Changing a nanobody against a cyclophilin TM1367-like domain-containing protein

Target sequence: MRIKLIFDEKEEVLAELFDTGCAKAIYDILPIEANLNTWGDEFYFSIPLEYPLDETATLKVKAGDIGYWPPGKAMAIFFGPTPASVDENPVPASEVNIIGRLLEDPAKLKKFKKFKKIKIVSL

Starting nanobody (VHH) sequence: QLQLVESGGGLVQAGGSLRLSCTASGSTYDMGWFRQGPGKEREFVAYIFSGGGGIYYADSVKGRFTISRDNAKNTLYLQMNSLKSEDTAVYYCAARANPLSSRGVWGKGTRVTVSS

Folding the sequences together gives this model.
Amino acid sequence: MRIKLIFDEKEEVLAELFDTGCAKAIYDILPIEANLNTWGDEFYFSIPLEYPLDETATLKVKAGDIGYWPPGKAMAIFFGPTPASVDENPVPASEVNIIGRLLEDPAKLKKFKKFKKIKIVSL
Amino acid sequence: QLQLVESGGGLVQAGGSLRLSCTASGSTYDMGWFRQGPGKEREFVAYIFSGGGGIYYADSVKGRFTISRDNAKNTLYLQMNSLKSEDTAVYYCAARANPLSSRGVWGKGTRVTVSS
Repeated sequence: MRIKLIFDEKEEVLAELFDTGCAKAIYDILPIEANLNTWGDEFYFSIPLEYPLDETATLKVKAGDIGYWPPGKAMAIFFGPTPASVDENPVPASEVNIIGRLLEDPAKLKKFKKFKKIKIVSL
Repeated sequence: QLQLVESGGGLVQAGGSLRLSCTASGSTYDMGWFRQGPGKEREFVAYIFSGGGGIYYADSVKGRFTISRDNAKNTLYLQMNSLKSEDTAVYYCAARANPLSSRGVWGKGTRVTVSS
């Protein structure tokens, strides 16, 4: 399922949501607008969805992965090391459901850390 | 460079309590606690996310541990109650120095041993 990430109404990034229960539930509530937060090279933001950890739950993420973090009701977008990382790979604070991926180079998002808002739309 | 120093670890019997402290040498953005038990990977315990992200606990410590910070003293606390043998670990403080930092700054850790 194709989506577009829009940062401060200025920069757009193509992504996709997978065919999982959590990812479908997120797709069904698009568009989403939220205040953008950072945690190292991770964007996270609360969304109007409560969903438990599922069969995709993992601590092992890669740059470009999009996850859902139940404790914060949050989507997470990983694009480099986080405060929990020991190398250049992202490490989430705790398990996330893997719900999608960026279709563009994750390193592009490093320049977006000062943006304050995100909008997510279906394509 | 930001430095973090943990203290308050020690030997305690199961059911007991300990309070850990982490003093930062300067201002911090977000802060939290991680731990590493014998032969285990480092795991998340509790974290204070800045910017409205809130406070989060690992399921294994919810209701027993309380994280707090005193910004005037640059100090993070972890109150640990109803301790169990599986809480035996080296406890590490982690923080970001500023909102644009990617990797965290880590303390050297403080050892907690829970005897049954």

Every structure here is computed, and every verdict on binding is a prediction drawn from the modelled interface, not a measurement.

Round 1. The nanobody changes Y47→N/G104→R are expected to reduce affinity sharply. In the starting design, Y47 at the start of CDR2 packs against target W39 and hydrogen-bonds to it, while G104 in CDR3 pairs its backbone with that of target P83. The variant has no reliable pose. Losing the ring or crowding the backbone contact could each be responsible. The starting design remains the running best.

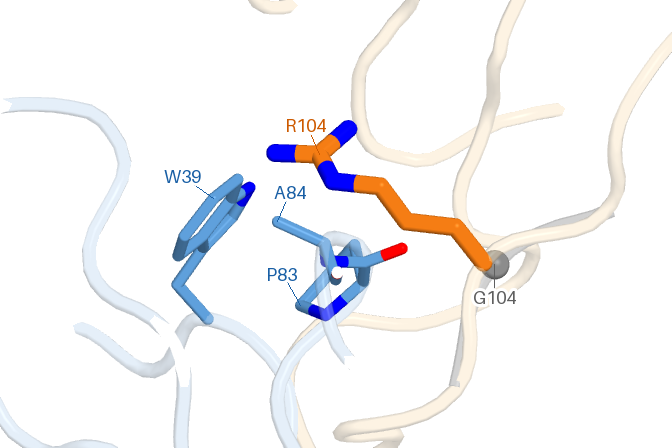
G104→R laid onto the earlier pose near target W39, P83 and A84, with the old side chain gray, the new one orange and target residues blue. Here and below, any dashes link polar atoms that lie close in one sampled model; some don't hold up in repeat predictions, and the text doesn't count them.

Round 2. With R103→S in CDR3, the nanobody is expected to be a weaker binder. Arginine forms a salt bridge with target E88, whereas the short serine only grazes target P83. Binder Y56 also loses its packing against target P71, and binder G104 its backbone bond to target P83. Serine seems to give up a useful contact with nothing in this loop to compensate, and the change is dropped.

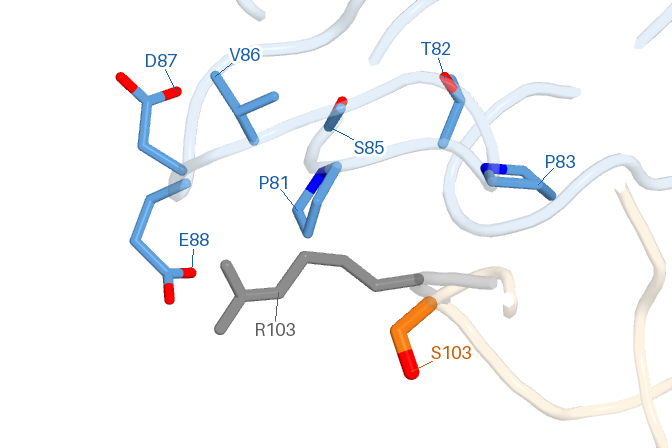
R103→S beside target P81, T82, P83 and S85 through E88.

Round 3. D30→G/S101→F, in CDR1 and CDR3, is expected to make a much weaker binder. The original residues only brush the target, D30 at W39 and S101 at G40, yet the variant cannot be placed with confidence. Such light contacts do not explain so large a loss. Neither change is kept.

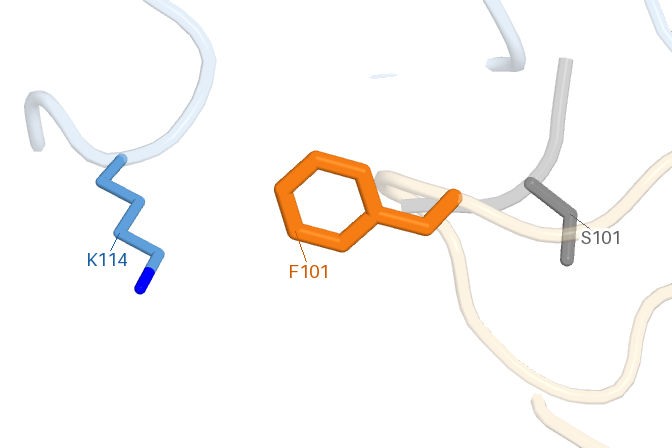
S101→F laid onto the earlier pose, with target K114.

Round 4. G52→D in CDR2 is expected to enhance affinity. The glycine has no lasting contact with the target, but aspartate packs against Y44, on a target strand, and hydrogen-bonds to it. A carboxylate is a good acceptor for a tyrosine hydroxyl, and this pairing probably outweighs the loss of packing between binder R96 and target W39. The variant becomes the running best.

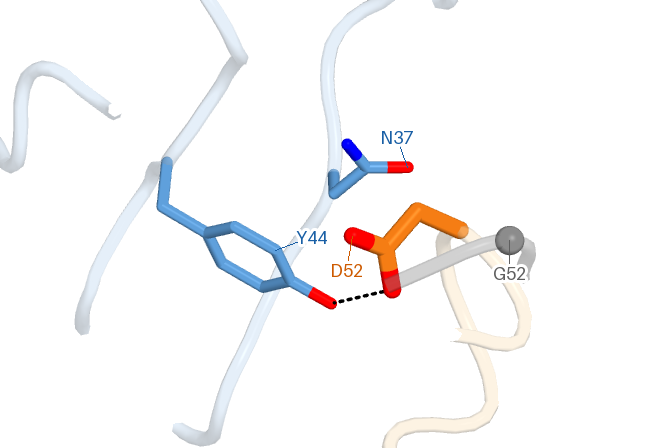
G52→D with target N37 and Y44.

Round 5. Changing CDR3 by R96→E/A97→V/P99→F/R103→G is expected to give a stronger binder. In the running best, R96 packs against target P83; E96 keeps that contact, adds target W39 and hydrogen-bonds to the backbone of target G40. Position 97 has no steady contact either way. Where P99 only grazes target T38, F99 bonds to it through the backbone and lies against target K114. R103, which in the running best lies along target P81 and S85 through D87 and bonds to the V86 backbone, gives way to a glycine with only faint contacts.

The neighbours respond too. Binder L100 now packs against target K113 and K114, and the backbone of binder S101 bonds to K113, while binder R42, F44 and S102 lose contacts with target A84, S94 and P81, respectively. The loop appears to profit from laying nonpolar groups along the lysines' hydrocarbon stems, though no single change can take the credit. All four are carried forward.

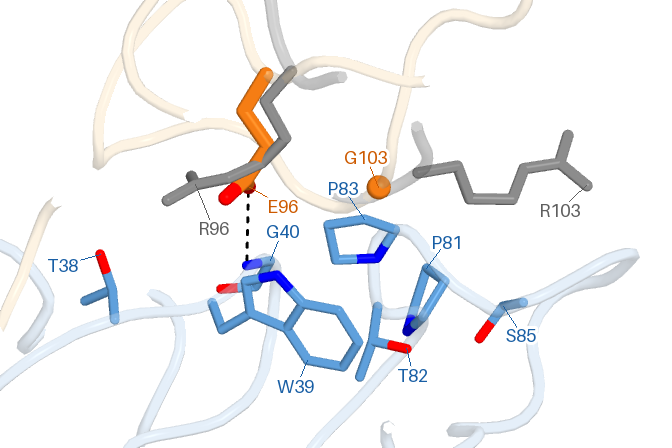
R103→G and R96→E among target T38 through G40, P81 through P83, and S85.

Round 6. F49→M in CDR2 is expected to reduce affinity greatly. The phenylalanine packs against target W39 and Y44, and with methionine no dependable pose emerges. Both side chains are hydrophobic, so this aromatic patch probably calls for the flat, rigid face of a ring as well. F49 stays.

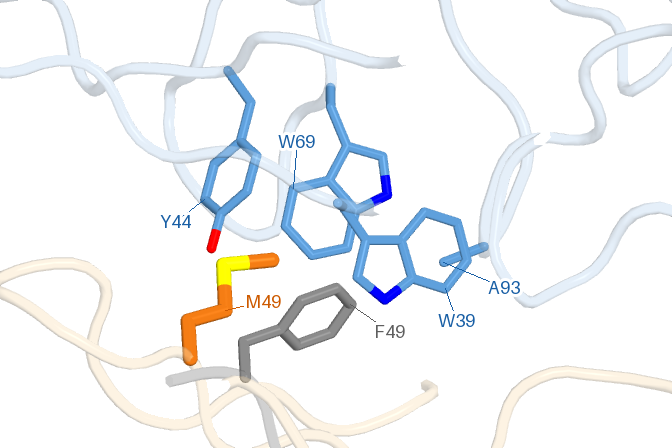
F49→M with target W39, Y44, W69 and A93.

Round 7. The variant D52→G/E96→R/S101→D/G103→R is expected to be a far weaker binder. G52 loses hold of target Y44, R96 bonds to the backbone of target T38 instead of G40, and D101 lacks the backbone bond to target K113. Binder F99 also lets go of target T38 and K114. R103 gains contacts with target D87 and a salt bridge to E88, but these and some new packing elsewhere apparently cannot repay the losses. An added salt bridge need not mean a better interface, and the running best stands.

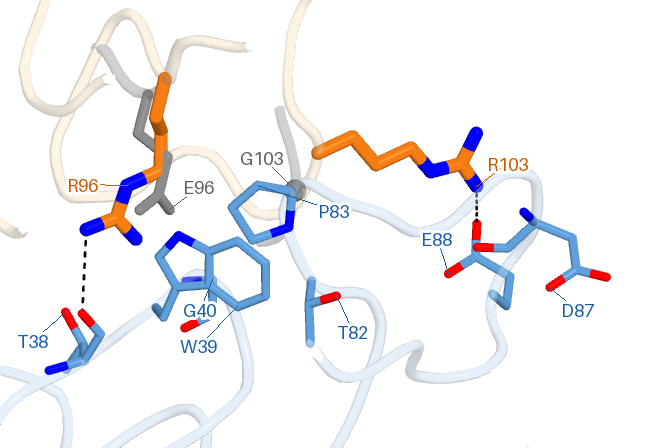
G103→R and E96→R with target T38 through G40, P83, D87 and E88.

Round 8. F99→E/G103→T is expected to reduce affinity by a wide margin. E99 keeps the backbone bond to target T38 but trades packing on target K114 for a salt bridge with K116. T103 rests against target P81, and binder D52 loses its hydrogen bond to target Y44. An exposed ion pair competes with water and may be worth less than the ring's packing, although the threonine could also be at fault. Both changes are discarded.

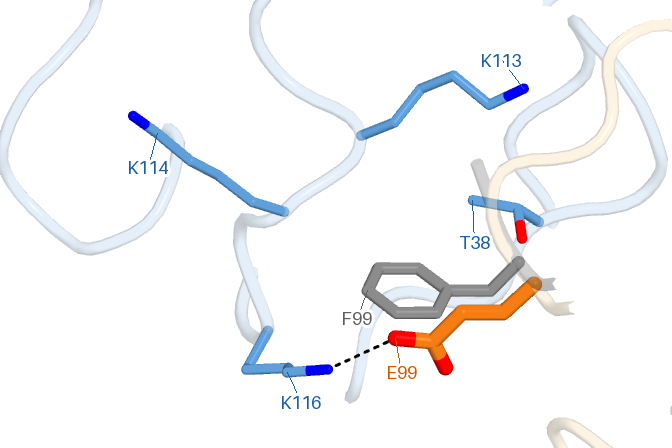
F99→E beside target T38, K113, K114 and K116.

Round 9. L100→T in CDR3 is expected to leave affinity about the same. Threonine preserves the backbone bond and packing with target K113, losing only the packing against K114. This suggests that leucine's extra reach matters little. The running best keeps L100.

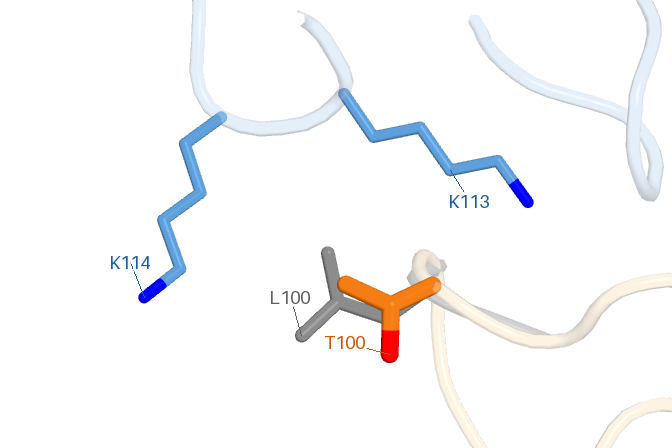
L100→T with target K113 and K114.

Round 10. A nanobody carrying E96→R/F99→Q is expected to be a much weaker binder. R96 still packs against target W39 and P83, and now G40, but its hydrogen bond moves from the G40 backbone to that of T38. Q99 bonds to the backbone of target K113 while giving up the contacts with T38 and K114, and binder D52 stops packing against target Y44. The result points to the value of E96 and F99 without separating them, and both stay.

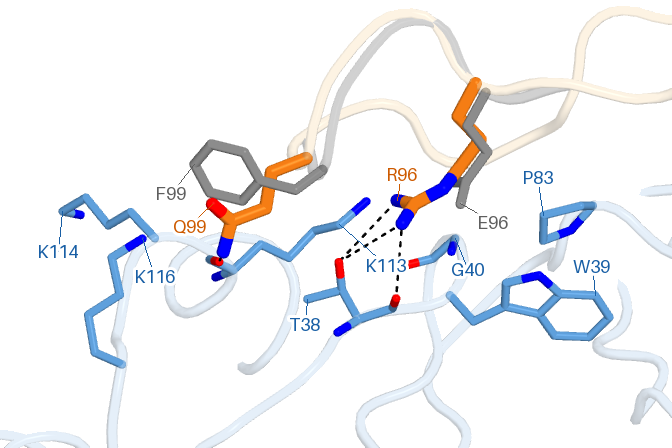
E96→R and F99→Q among target T38 through G40, P83, K113 and K114.

Round 11. S50→G/N98→S, in CDR2 and CDR3, is expected to enhance affinity. Neither position touches the target steadily before or after, so the contacts do not explain the gain. The smaller residues might help the loops settle around neighbouring binder F49 and F99, but that is conjecture. Both changes enter the running best.

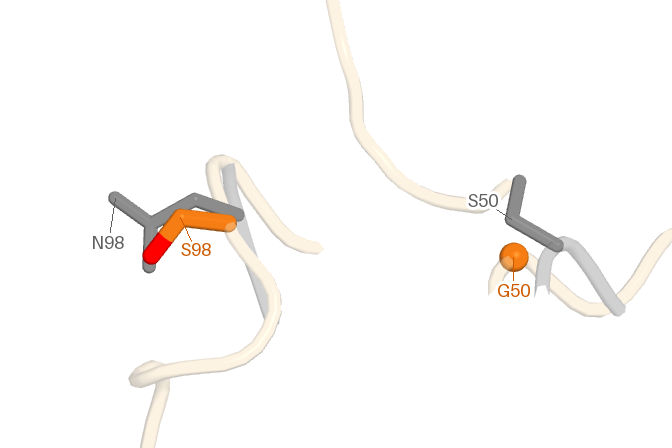
S50→G and N98→S, with no target residue near enough to draw.

Round 12. With S101→D, the nanobody is expected to bind about as well as the running best. Both residues bond to target K113 through their backbone, which plausibly explains why the swap matters so little. It also hints that this change was not the main trouble in round 7, although the background differs. S101 is retained.

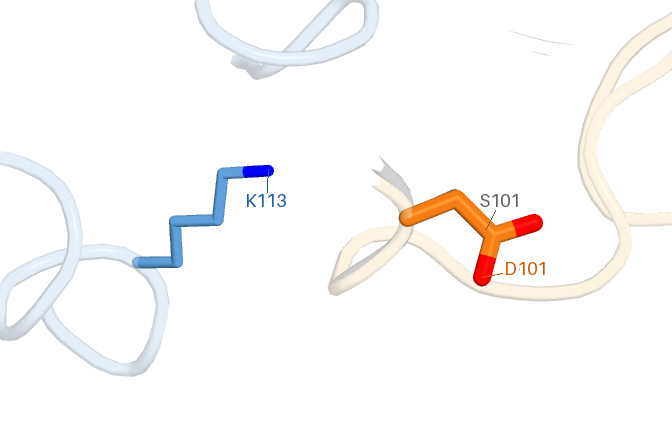
S101→D next to target K113.

Round 13. G51→K/D52→R/S102→Y/G103→V is expected to reduce affinity steeply. In the running best, G51 skims target N37 and Y44, D52 bonds to Y44, S102 bonds to target D41, and G103 makes a backbone-to-backbone bond with target P81. The variant finds no trustworthy pose. Every replacement is larger, so crowding in either loop is plausible, as is the loss of the polar contacts. None is adopted.

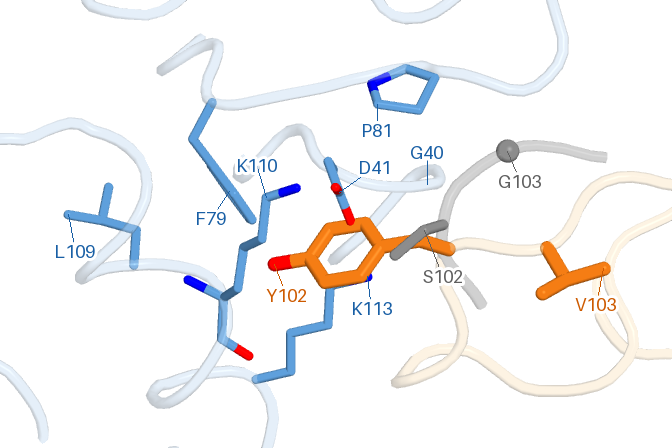
S102→Y and G103→V laid onto the earlier pose, near target G40, D41, F79, P81 and K113.

Round 14. After L100→E/S102→R/G103→L/G104→W, the design is expected to be a far weaker binder. This part of CDR3 runs close to the target, with L100 on target K113 and K114, S102 at D41, G103 at P81 and G104 just reaching T82 and P83. The altered nanobody cannot be positioned reliably. Bulky side chains probably do not fit where serine and glycines sit, though the changes cannot be judged individually. The running best is unchanged.

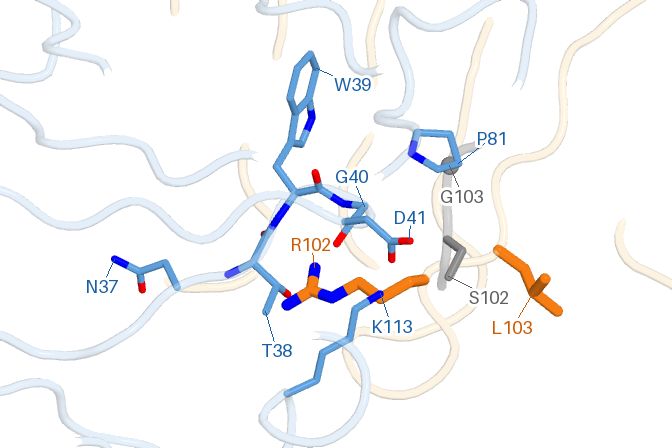
S102→R and G103→L laid onto the earlier pose, with target N37 through D41, P81 and K113.

Round 15. Y47→L is expected to reduce affinity severely. In the running best the tyrosine spans target W39 and P83, whereas leucine reaches only W39. Binder G103 also loses its backbone bond to target P81, and new packing of binder D52 against target N37 does not make up the difference. The ring seems to tie the target's strand and loop into one binding surface, and Y47 is kept.

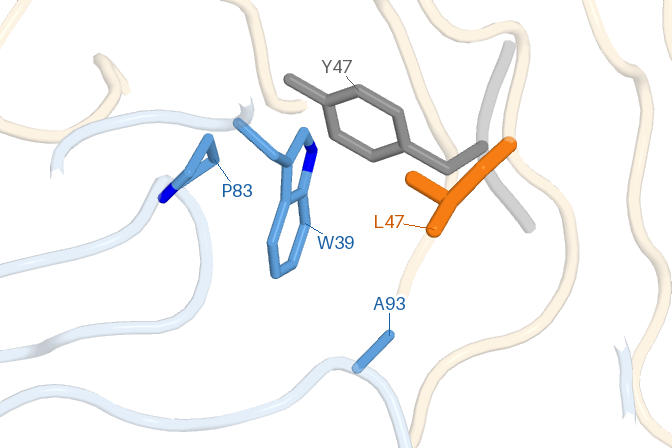
Y47→L with target W39, P83 and A93.

Round 16. D52→L/S102→H is expected to yield a much weaker binder. Neither new residue keeps a steady contact, so the hydrogen bonds to target Y44 and D41 disappear. The pose shifts, and binder Y56, L100 and G103 lose contacts with target G72, K113 and P81, respectively. One or both of the small polar residues probably help hold the nanobody in register. The pair is set aside.

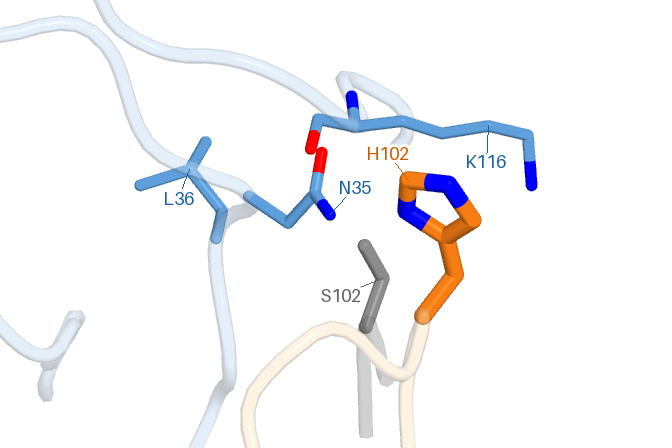
S102→H with the old binder laid onto the new pose, near target N35, L36 and K116.

Round 17. Y47→R is expected to reduce affinity drastically. The ring that packs against target W39 and P83 becomes a flexible, charged chain, and no convincing pose remains. Taken with the leucine result, this suggests that neither length nor hydrophobicity alone can stand in for tyrosine, which stays.

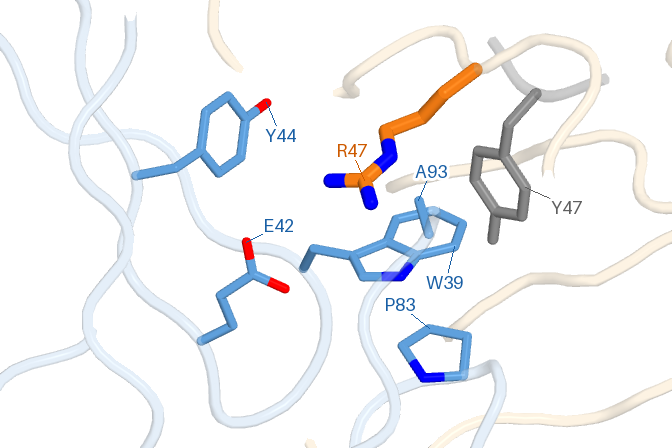
Y47→R among target W39, E42, Y44, P83 and A93.

Round 18. The combination Y47→N/F49→Y/Y56→V/G103→N is expected to be a far weaker binder. It alters the aromatic group in which Y47 covers target W39 and P83, F49 covers target W39, Y44 and W69, and Y56 covers target W69, P71 and G72. It also adds a side chain where G103 meets the backbone of target P81. No pose is well supported. Lost ring packing is a likely cause, but the blame cannot be assigned to one change, and none is kept.

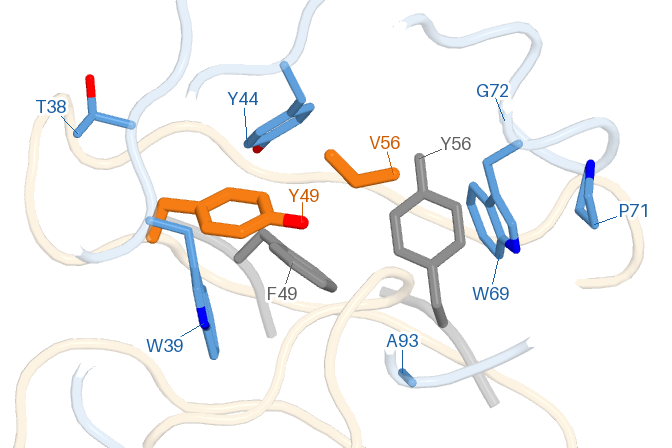
F49→Y and Y56→V with target W39, Y44, W69, P71 and G72.

The best design overall comes from round 11. It carries S50→G/G52→D/R96→E/A97→V/N98→S/P99→F/R103→G and is expected to be a much stronger binder than the starting nanobody, with a confidently modelled interface.

Final sequence: QLQLVESGGGLVQAGGSLRLSCTASGSTYDMGWFRQGPGKEREFVAYIFGGDGGIYYADSVKGRFTISRDNAKNTLYLQMNSLKSEDTAVYYCAAEVSFLSSGGVWGKGTRVTVSS

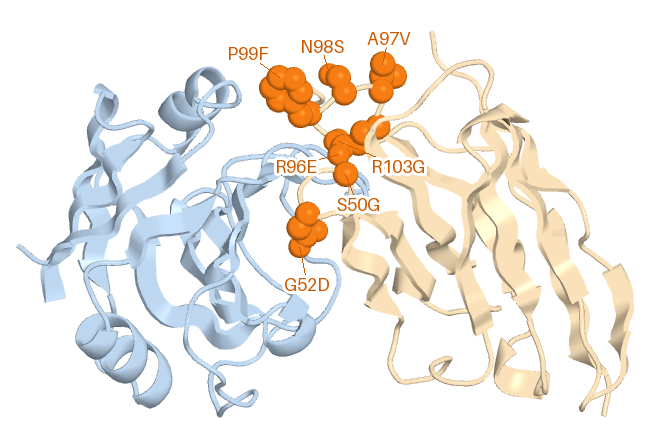
The whole final complex, with the target pale blue, the binder pale orange and the side chains that differ from the start as orange spheres.

The predictions favor a binder that covers target W39, Y44 and W69 with rings, supplied here by Y47, F49 and Y56. The evidence is firmest for Y47 and F49, where single non-aromatic replacements are expected to cost much affinity. Beside them, an aspartate at binder position 52 provides a short polar partner for target Y44. Framework residues F34, F44 and W106 extend the interface over target P83, A84 and A93, though they are never varied.

In CDR3, the predictions favor a combination: E96 bonding to the backbone of target G40, F99 lying against target K113 and K114, a small polar S102 at target D41, and G103 close against the backbone of target P81. Binder positions 100 and 101 bond to target K113 through their backbones and tolerate threonine and aspartate, respectively. Glycine at 50 and serine at 98 are favored as a pair, for reasons the contacts do not show. The predictions argue against removing the rings, loading binder positions 51, 52 and 102 through 104 with bulky side chains, or trading this CDR3 arrangement for salt bridges to target E88 or K116.